Nanobody design against 50S ribosomal protein L32 from Verrucomicrobiae

Target sequence: MATTQERNQNRSRPTKSNSERRKRQAVHRKRLVALGMDEAVVALMSSKDVRDKLKRPAKVAKEFADKK

Starting nanobody (VHH): QVQLQESGGGLVQPGGSLRLSCAASGSDFTRYIMGWYRQAPGKQREQVATINDGGRTIYADSVKGRFTISRDNAKNTVYLQMNSLKPEDTAVYYCNAPYLGYDASNPNSWGQGTQVTVSS

A model of the two together, with the target as the first chain:
Amino acid sequence: MATTQERNQNRSRPTKSNSERRKRQAVHRKRLVALGMDEAVVALMSSKDVRDKLKRPAKVAKEFADKK
Amino acid sequence: QVQLQESGGGLVQPGGSLRLSCAASGSDFTRYIMGWYRQAPGKQREQVATINDGGRTIYADSVKGRFTISRDNAKNTVYLQMNSLKPEDTAVYYCNAPYLGYDASNPNSWGQGTQVTVSS
């Protein structure tokens, strides 16, 4: 078998650029703040935690409804 | 479940210092984002200082340079060192774990807090 380009992961589909990834992450953080989370907390969360929180937006809104 | 207990409040003169403590019990809190908040009579509760598990911090503009948040993960404790206190710092101060203060049962809820009064 040839030393083949099947190990070449760029074949299947284009990946998002770093710029697009940062823009999407900024939108996600803005969404959490709009749901009631503090800006400081959201700014200190990891990207993964931000995405995990957004999996349940109604729960986030309920959790933080009393934070004024 | 995490339980939080604030302490260290009191009456102090302007320019004085206080250190607040927030002891956590129950779960390992080393991965939590922790925060200090305050509420003066007739005002909305506001963020004062926040610290993540890596030690990064964010302060409210009104306290920058005067207050320092820190954590001691071995003791499950968060501190707020308050220097150069002003009368406008008078409030009930609350500790909270808003990022993961919820688990299976309850949302982030506020405890009783600790009163800080800055008065001549």

The starting site centred on a hydrophobic patch of the target, A40, V41, L44 and M45, flanked by D38 and D49. Binder I33 in CDR1, framework Q47, T50, N52, R56 and I58 in CDR2, and P98 in CDR3 covered the patch. Binder Y37 and Y99 hydrogen-bonded to target D38 and D49, respectively.

Every verdict on binding, like every structure, came from prediction rather than measurement. Numbering is sequential along each chain and follows no antibody scheme. Each trial modified the incumbent, the best design so far. Replaced residues are always the binder's, and the residues they touched are the target's.

1. The replacements were I to W at position 51 in CDR2, and Y to R at 99 and Y to H at 102 in CDR3. I51 had grazed L44, Y99 had rested on M45 and bonded to D49, and Y102 had brushed E63. The modelled interface deteriorated sharply, leaving no reliable pose. Losing the ring against M45 may have contributed.

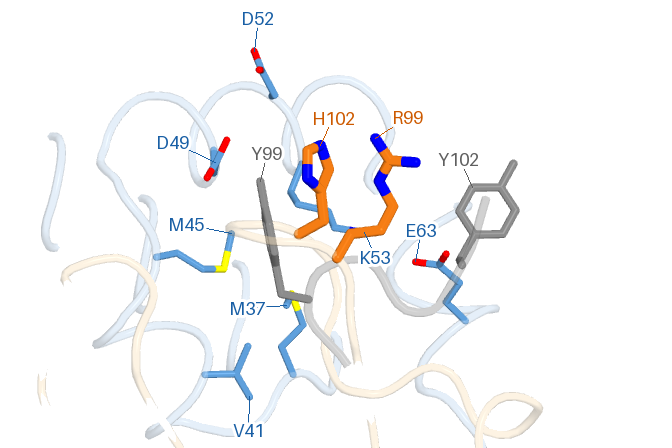
Y to R at 99 and Y to H at 102, overlaid on the earlier pose near target M45, D49 and E63, with old side chains gray, new ones orange and target residues blue. Throughout, dashed lines are the polar contacts of just the one model drawn; some don't hold up in repeat predictions, and the text doesn't count them.

2. This trial combined I to L at position 33, Y to H at 102 and P to N at 107. I33 had covered V41, L44 and M45, Y102 had brushed E63, and P107 had lacked a steady partner. The modelled interface improved, and the variant became the incumbent. L33 kept only V41 and N107 grazed E63, but H102 lay against D52 and K55 and made a backbone hydrogen bond to target R56. Binder G101 and D103 gained backbone bonds to K53 and K59, suggesting that closer engagement of CDR3 drove the gain.

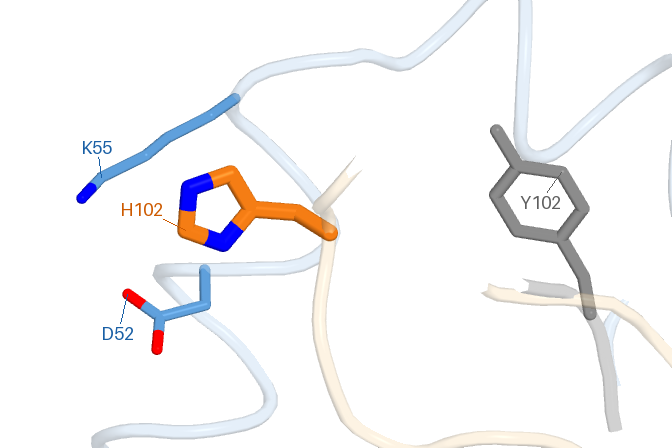
Y to H at 102 beside target D52 and K55, with the old binder overlaid on the new pose.

3. L to R at position 33 came with Y to R at 99 and G to F at 101. L33 had touched V41, while the backbones of Y99 and G101 had bonded to K53. The modelled interface deteriorated severely, and no dependable pose emerged. Charge beside the hydrophobic patch, or bulk in place of a flexible glycine, could have been responsible.

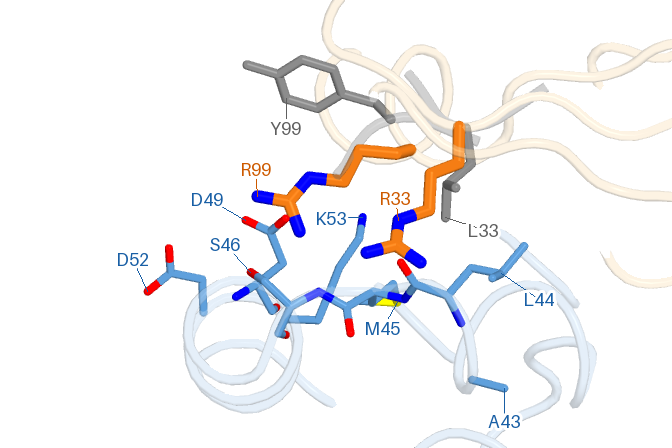
L to R at 33 and Y to R at 99, overlaid on the earlier pose near target L44, M45 and K53.

4. The variant carried R to Q at position 31, I to V at 58 and D to Q at 103. R31 had formed a salt bridge with D49, I58 had covered A40 and L44, and the D103 backbone had bonded to K59. A large deterioration left the modelled interface without a trustworthy pose. Neutral glutamine cannot form the salt bridge, which was one plausible cost.

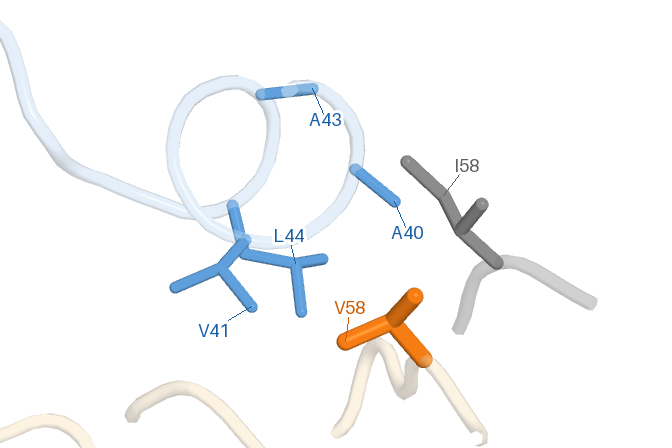
I to V at 58 beside target A40 and L44.

5. T to W at position 50 joined H to Q at 102 and D to W at 103. T50 had sat against V41 and L44, H102 had contacted D52, K55 and target R56, and D103 had bonded to K59. The modelled interface deteriorated greatly, with no credible placement. Two tryptophans may have been too bulky to accommodate.

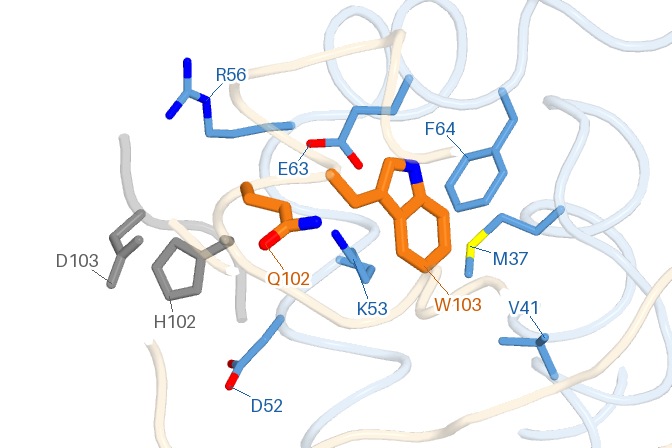
D to W at 103 and H to Q at 102, overlaid on the earlier pose near target D52, K53 and R56.

6. The replacements were R to S at position 56, L to I at 100 and N to S at 106. Binder R56 had grazed L44, L100 had rested on M45 and D49, and N106 had brushed K59 and E63. The modelled interface held about level, and the incumbent stayed. I100 had no steady contact and two CDR3 backbone bonds disappeared, while binder L33 reached L44. The contacts did not explain why the losses cost so little.

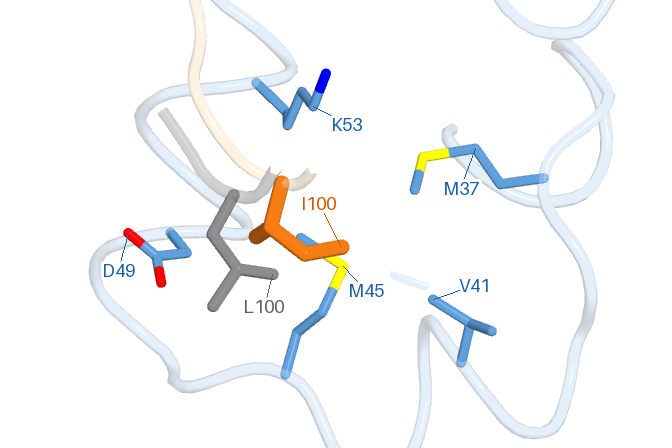
L to I at 100 near target M45 and D49.

7. I to G at position 58 accompanied H to K at 102 and N to S at 106. I58 had covered A40 and L44, H102 had met D52, K55 and target R56, and N106 had skimmed K59 and E63. The modelled interface deteriorated steeply, and the pose became uncertain. Glycine probably uncovered part of the patch, and lysine may have been repelled by its basic neighbours.

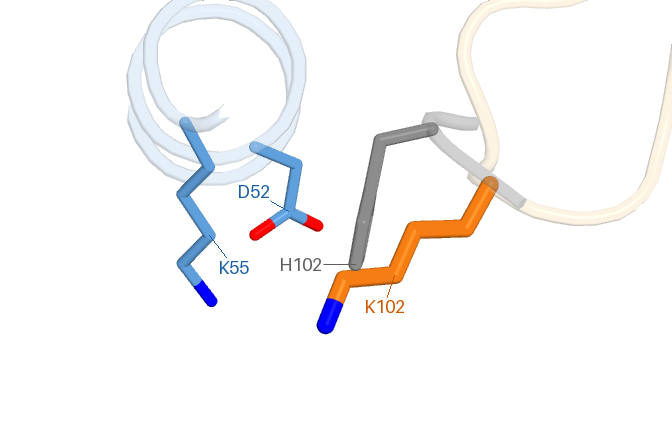
H to K at 102 beside target D52 and K55.

8. This trial paired T to W at position 50 with L to N at 100. T50 had touched V41 and L44, and L100 had touched M45 and D49. The modelled interface deteriorated. W50 kept only V41, N100 had no stable partner, and the pose shifted, exchanging the backbone bonds from binder Y99 and G101 to K53 for one from P98. The large indole may have displaced the binder.

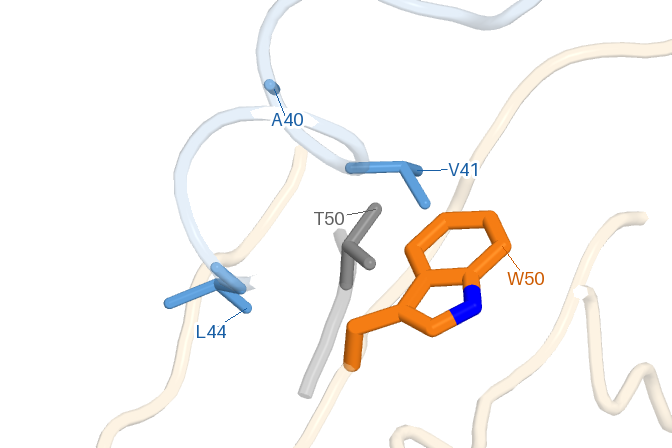
T to W at 50 near target A40, V41 and L44.

9. Three tryptophans entered: T to W at position 50, N to W at 52 and Y to W at 99. T50 had lain on V41 and L44, N52 had bonded to the L44 backbone, and the Y99 backbone had bonded to K53. Deterioration of the modelled interface was severe, with no reliable pose. Crowding around L44 was a possible cause.

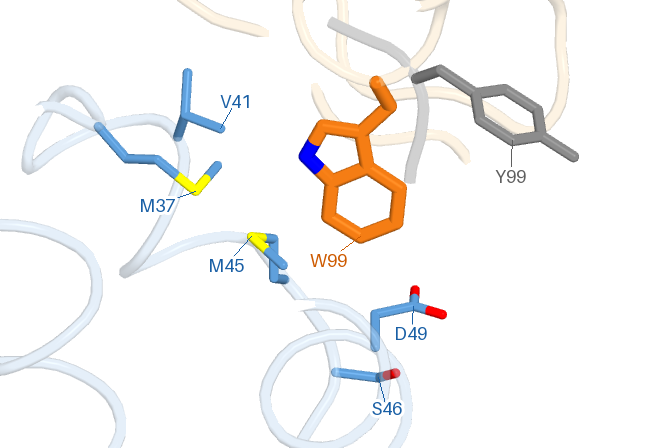
Y to W at 99, overlaid on the earlier pose near target M45 and D49.

10. The variant had T to L at position 57, N to D at 106 and N to P at 108. T57 had grazed L44, N106 had skimmed K59 and E63, and N108 had leaned on F64. The modelled interface deteriorated heavily and yielded no convincing pose. Proline may have distorted CDR3, or aspartate may have been repelled by E63.

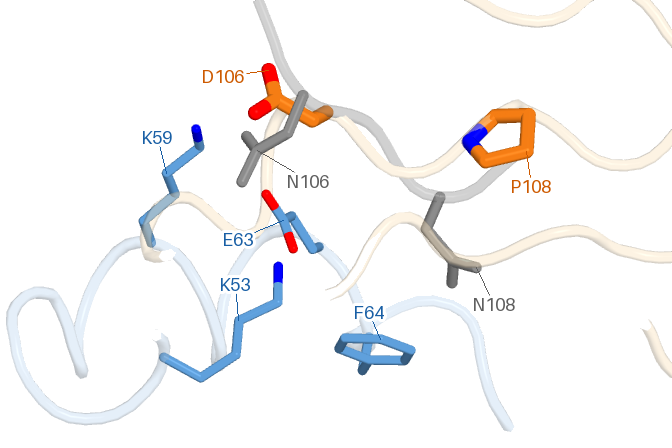
N to P at 108 and N to D at 106, overlaid on the earlier pose near target K59, E63 and F64.

11. I to V at position 58 came with P to Y at 98 and H to Y at 102. I58 had covered A40 and L44, P98 had touched V41 and F64, and H102 had met D52, K55 and target R56. The modelled interface improved greatly, making this the incumbent. V58 kept both contacts. Y98 nestled against M37, K53 and F64 and hydrogen-bonded to K53 and E63, while Y102 lay along target R56 and K59. Binder S105 and N107 added backbone bonds to K59 and E63. Tyrosine at 98 plausibly suited its mixed surroundings by offering both a ring and a hydroxyl, although its effect was not isolated.

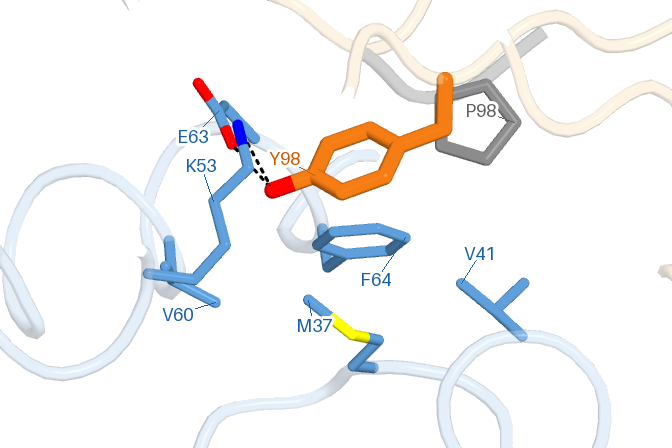
P to Y at 98 among target M37, K53, E63 and F64.

12. The replacements were Y to K at position 98, L to F at 100 and N to K at 106. Y98 had engaged M37, K53, E63 and F64, L100 had touched M45 and D49, and N106 had met E63. The modelled interface deteriorated drastically, leaving the placement unresolved. Lysine at 98 probably sacrificed ring packing while putting positive charge near K53.

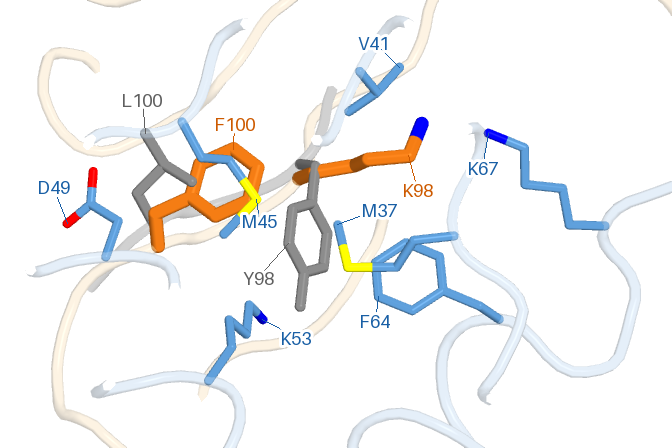
Y to K at 98 and L to F at 100 near target M45, K53 and F64.

13. L to E at position 33 joined S to W at 105 and N to Y at 107. L33 had covered V41 and L44, and the backbones of S105 and N107 had bonded to K59 and E63. No dependable pose emerged as the modelled interface deteriorated sharply. Burying a carboxylate against the hydrophobic patch was a likely penalty.

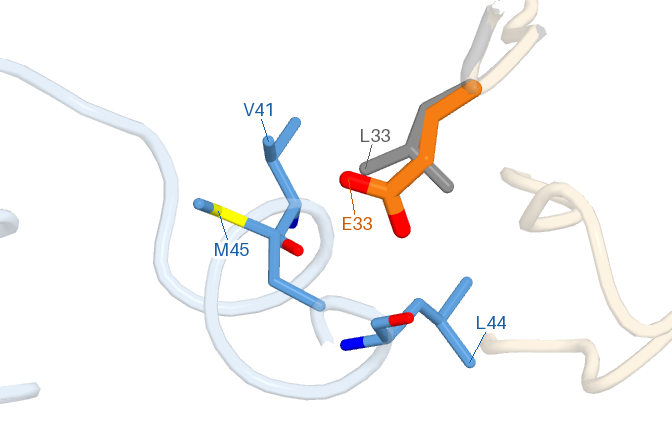
L to E at 33, overlaid on the earlier pose near target V41, L44 and M45.

14. CDR3 received Y to W at position 99, G to S at 101 and N to P at 107. Through their backbones, Y99 and G101 had bonded to K53, and N107 to E63. The modelled interface deteriorated greatly. W99 kept its bond, but S101 and P107 lost theirs, and binder A104 took over from D103 and S105 at K59. Proline lacks an amide hydrogen and serine is less flexible than glycine, so the loop's backbone probably fitted less well.

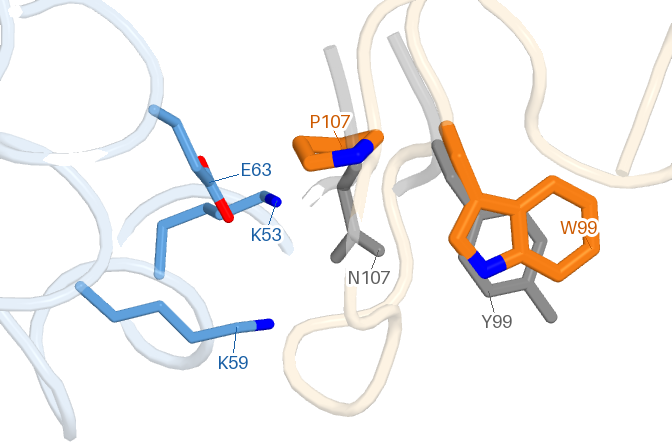
N to P at 107 and Y to W at 99 near target K53, K59 and E63.

15. This trial combined L to I at position 33, L to F at 100 and S to G at 105. L33 had covered V41 and L44, L100 had touched M45 and D49, and S105 had bonded to K59. The result was a deterioration of the modelled interface. I33 added M45 and G105 kept its bond, but F100 touched only D49. Binder R31 lost its salt bridge and G101 its bond to K53, perhaps because the phenyl ring disturbed its neighbours.

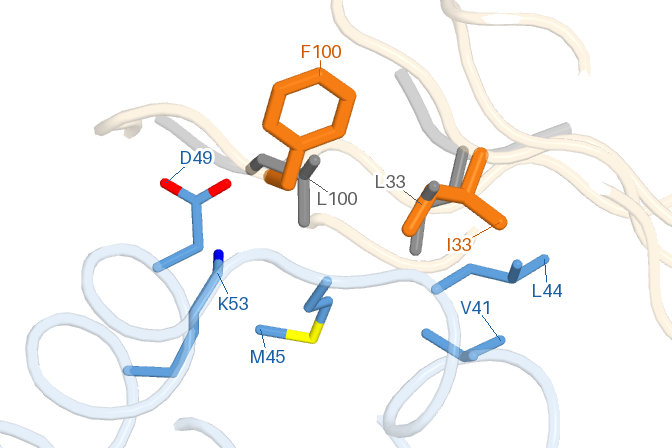
L to I at 33 and L to F at 100 near target L44, M45 and D49.

16. L to I at position 33 was paired with R to F at 56. L33 had covered V41 and L44, and binder R56 had leaned on L44. The modelled interface improved, and both replacements passed into the incumbent. I33 added M45, whereas F56 only grazed L44. Binder T50, N52 and Y98 gained packing against A40, L44 and V41, respectively. The same gains had accompanied isoleucine in trial 15, suggesting that it seated the binder more snugly, though F56 may also have helped.

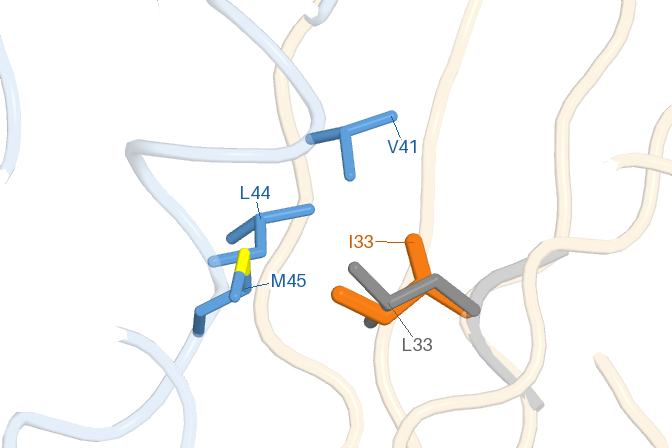
L to I at 33 beside target V41, L44 and M45.

17. The variant carried I to F at position 33, V to M at 58 and Y to I at 98. I33 and V58 had shared the hydrophobic patch, and Y98 had engaged M37, V41, K53, E63 and F64. The modelled interface deteriorated severely. F33 and M58 kept their partners, but I98 retained only V41 and F64, and binder R31 lost its salt bridge. Losing the tyrosine's hydrogen bonds probably mattered, as may the added bulk over the patch.

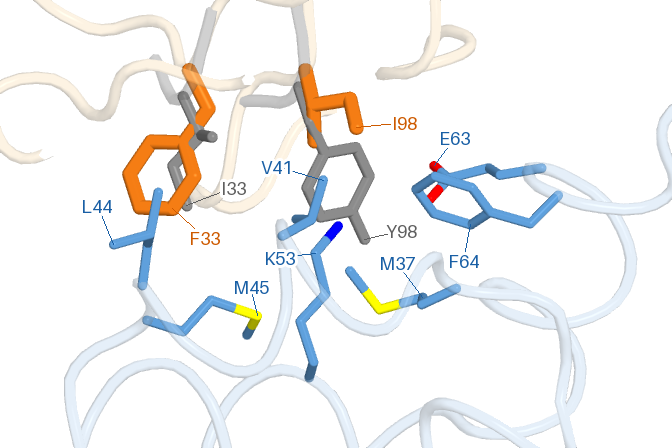
Y to I at 98 and I to F at 33 near target V41, K53, E63 and F64.

18. I to K at position 33 accompanied V to I at 58 and D to P at 103. I33 had covered V41, L44 and M45, V58 had met A40 and L44, and the D103 backbone had bonded to K59. The modelled interface deteriorated steeply, with no credible pose. Earlier incumbents had carried I58, so the charge at 33 and the rigid proline were likelier causes.

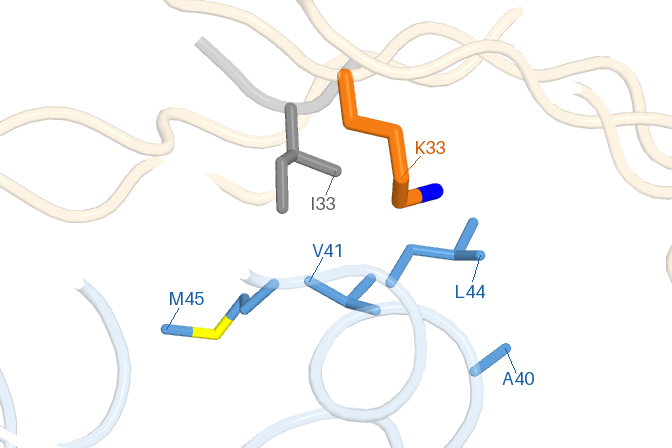
I to K at 33 near target V41, L44 and M45.

19. The replacements were Y to W at position 98, L to R at 100 and N to E at 106. Y98 had bonded to K53 and E63 amid its packing, L100 had touched M45 and D49, and N106 had met E63. A large deterioration of the modelled interface followed. W98 kept the packing without the hydrogen bonds, and E106 only brushed K59 and E63. R100 left M45 and formed a salt bridge with D49 while binder R31 lost its own, so the new bridge was probably just an exchange.

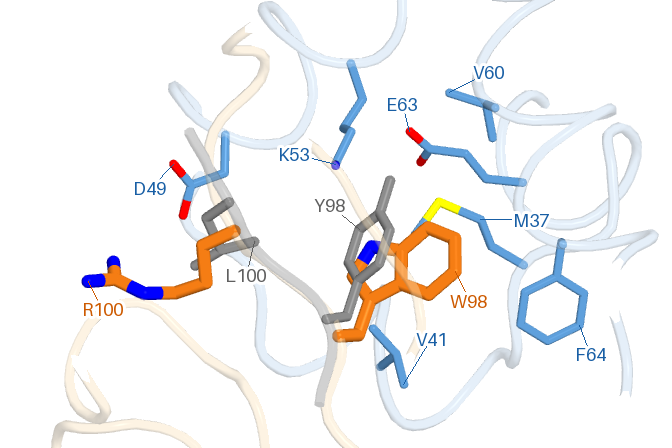
Y to W at 98 and L to R at 100 near target D49, K53, E63 and F64.

The best design came from trial 16, and its predicted interface was confident and far better than the start's. It carried R to F at position 56, I to V at 58, P to Y at 98 and P to N at 107, while positions 33 and 102 had reverted.

Final sequence: QVQLQESGGGLVQPGGSLRLSCAASGSDFTRYIMGWYRQAPGKQREQVATINDGGFTVYADSVKGRFTISRDNAKNTVYLQMNSLKPEDTAVYYCNAYYLGYDASNNNSWGQGTQVTVSS

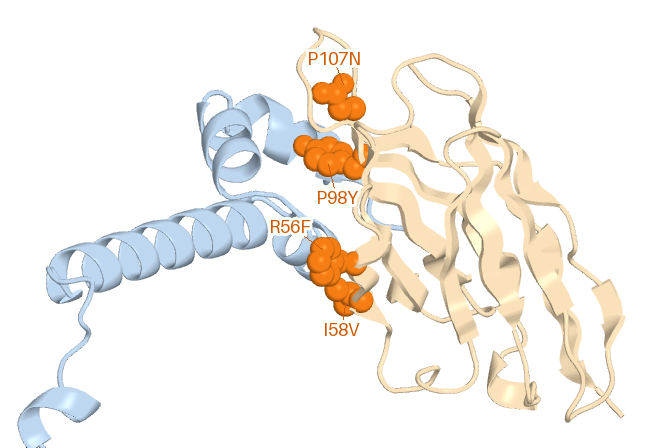
The whole final complex, with the target pale blue, the binder pale orange and side chains that differ from the start as orange spheres.

The predictions favored modestly sized, uncharged side chains over target A40, V41, L44 and M45: binder I33, T50, V58 and L100. Around them, binder N52 bonded to the L44 backbone, Y37 to D38 and R31 to D49. At position 98 they favored tyrosine, which packed against M37, V41 and F64 while bonding to K53 and E63. They also favored a CDR3 whose backbone could bond to target K53, K59 and E63, with glycine at 101, tyrosine at 102 and asparagine at 107. Because replacements always came in groups, the things to avoid remained inferences: charge at 33, tryptophan at 50, glycine at 58, loss of the tyrosine at 98, and proline at 103, 107 or 108.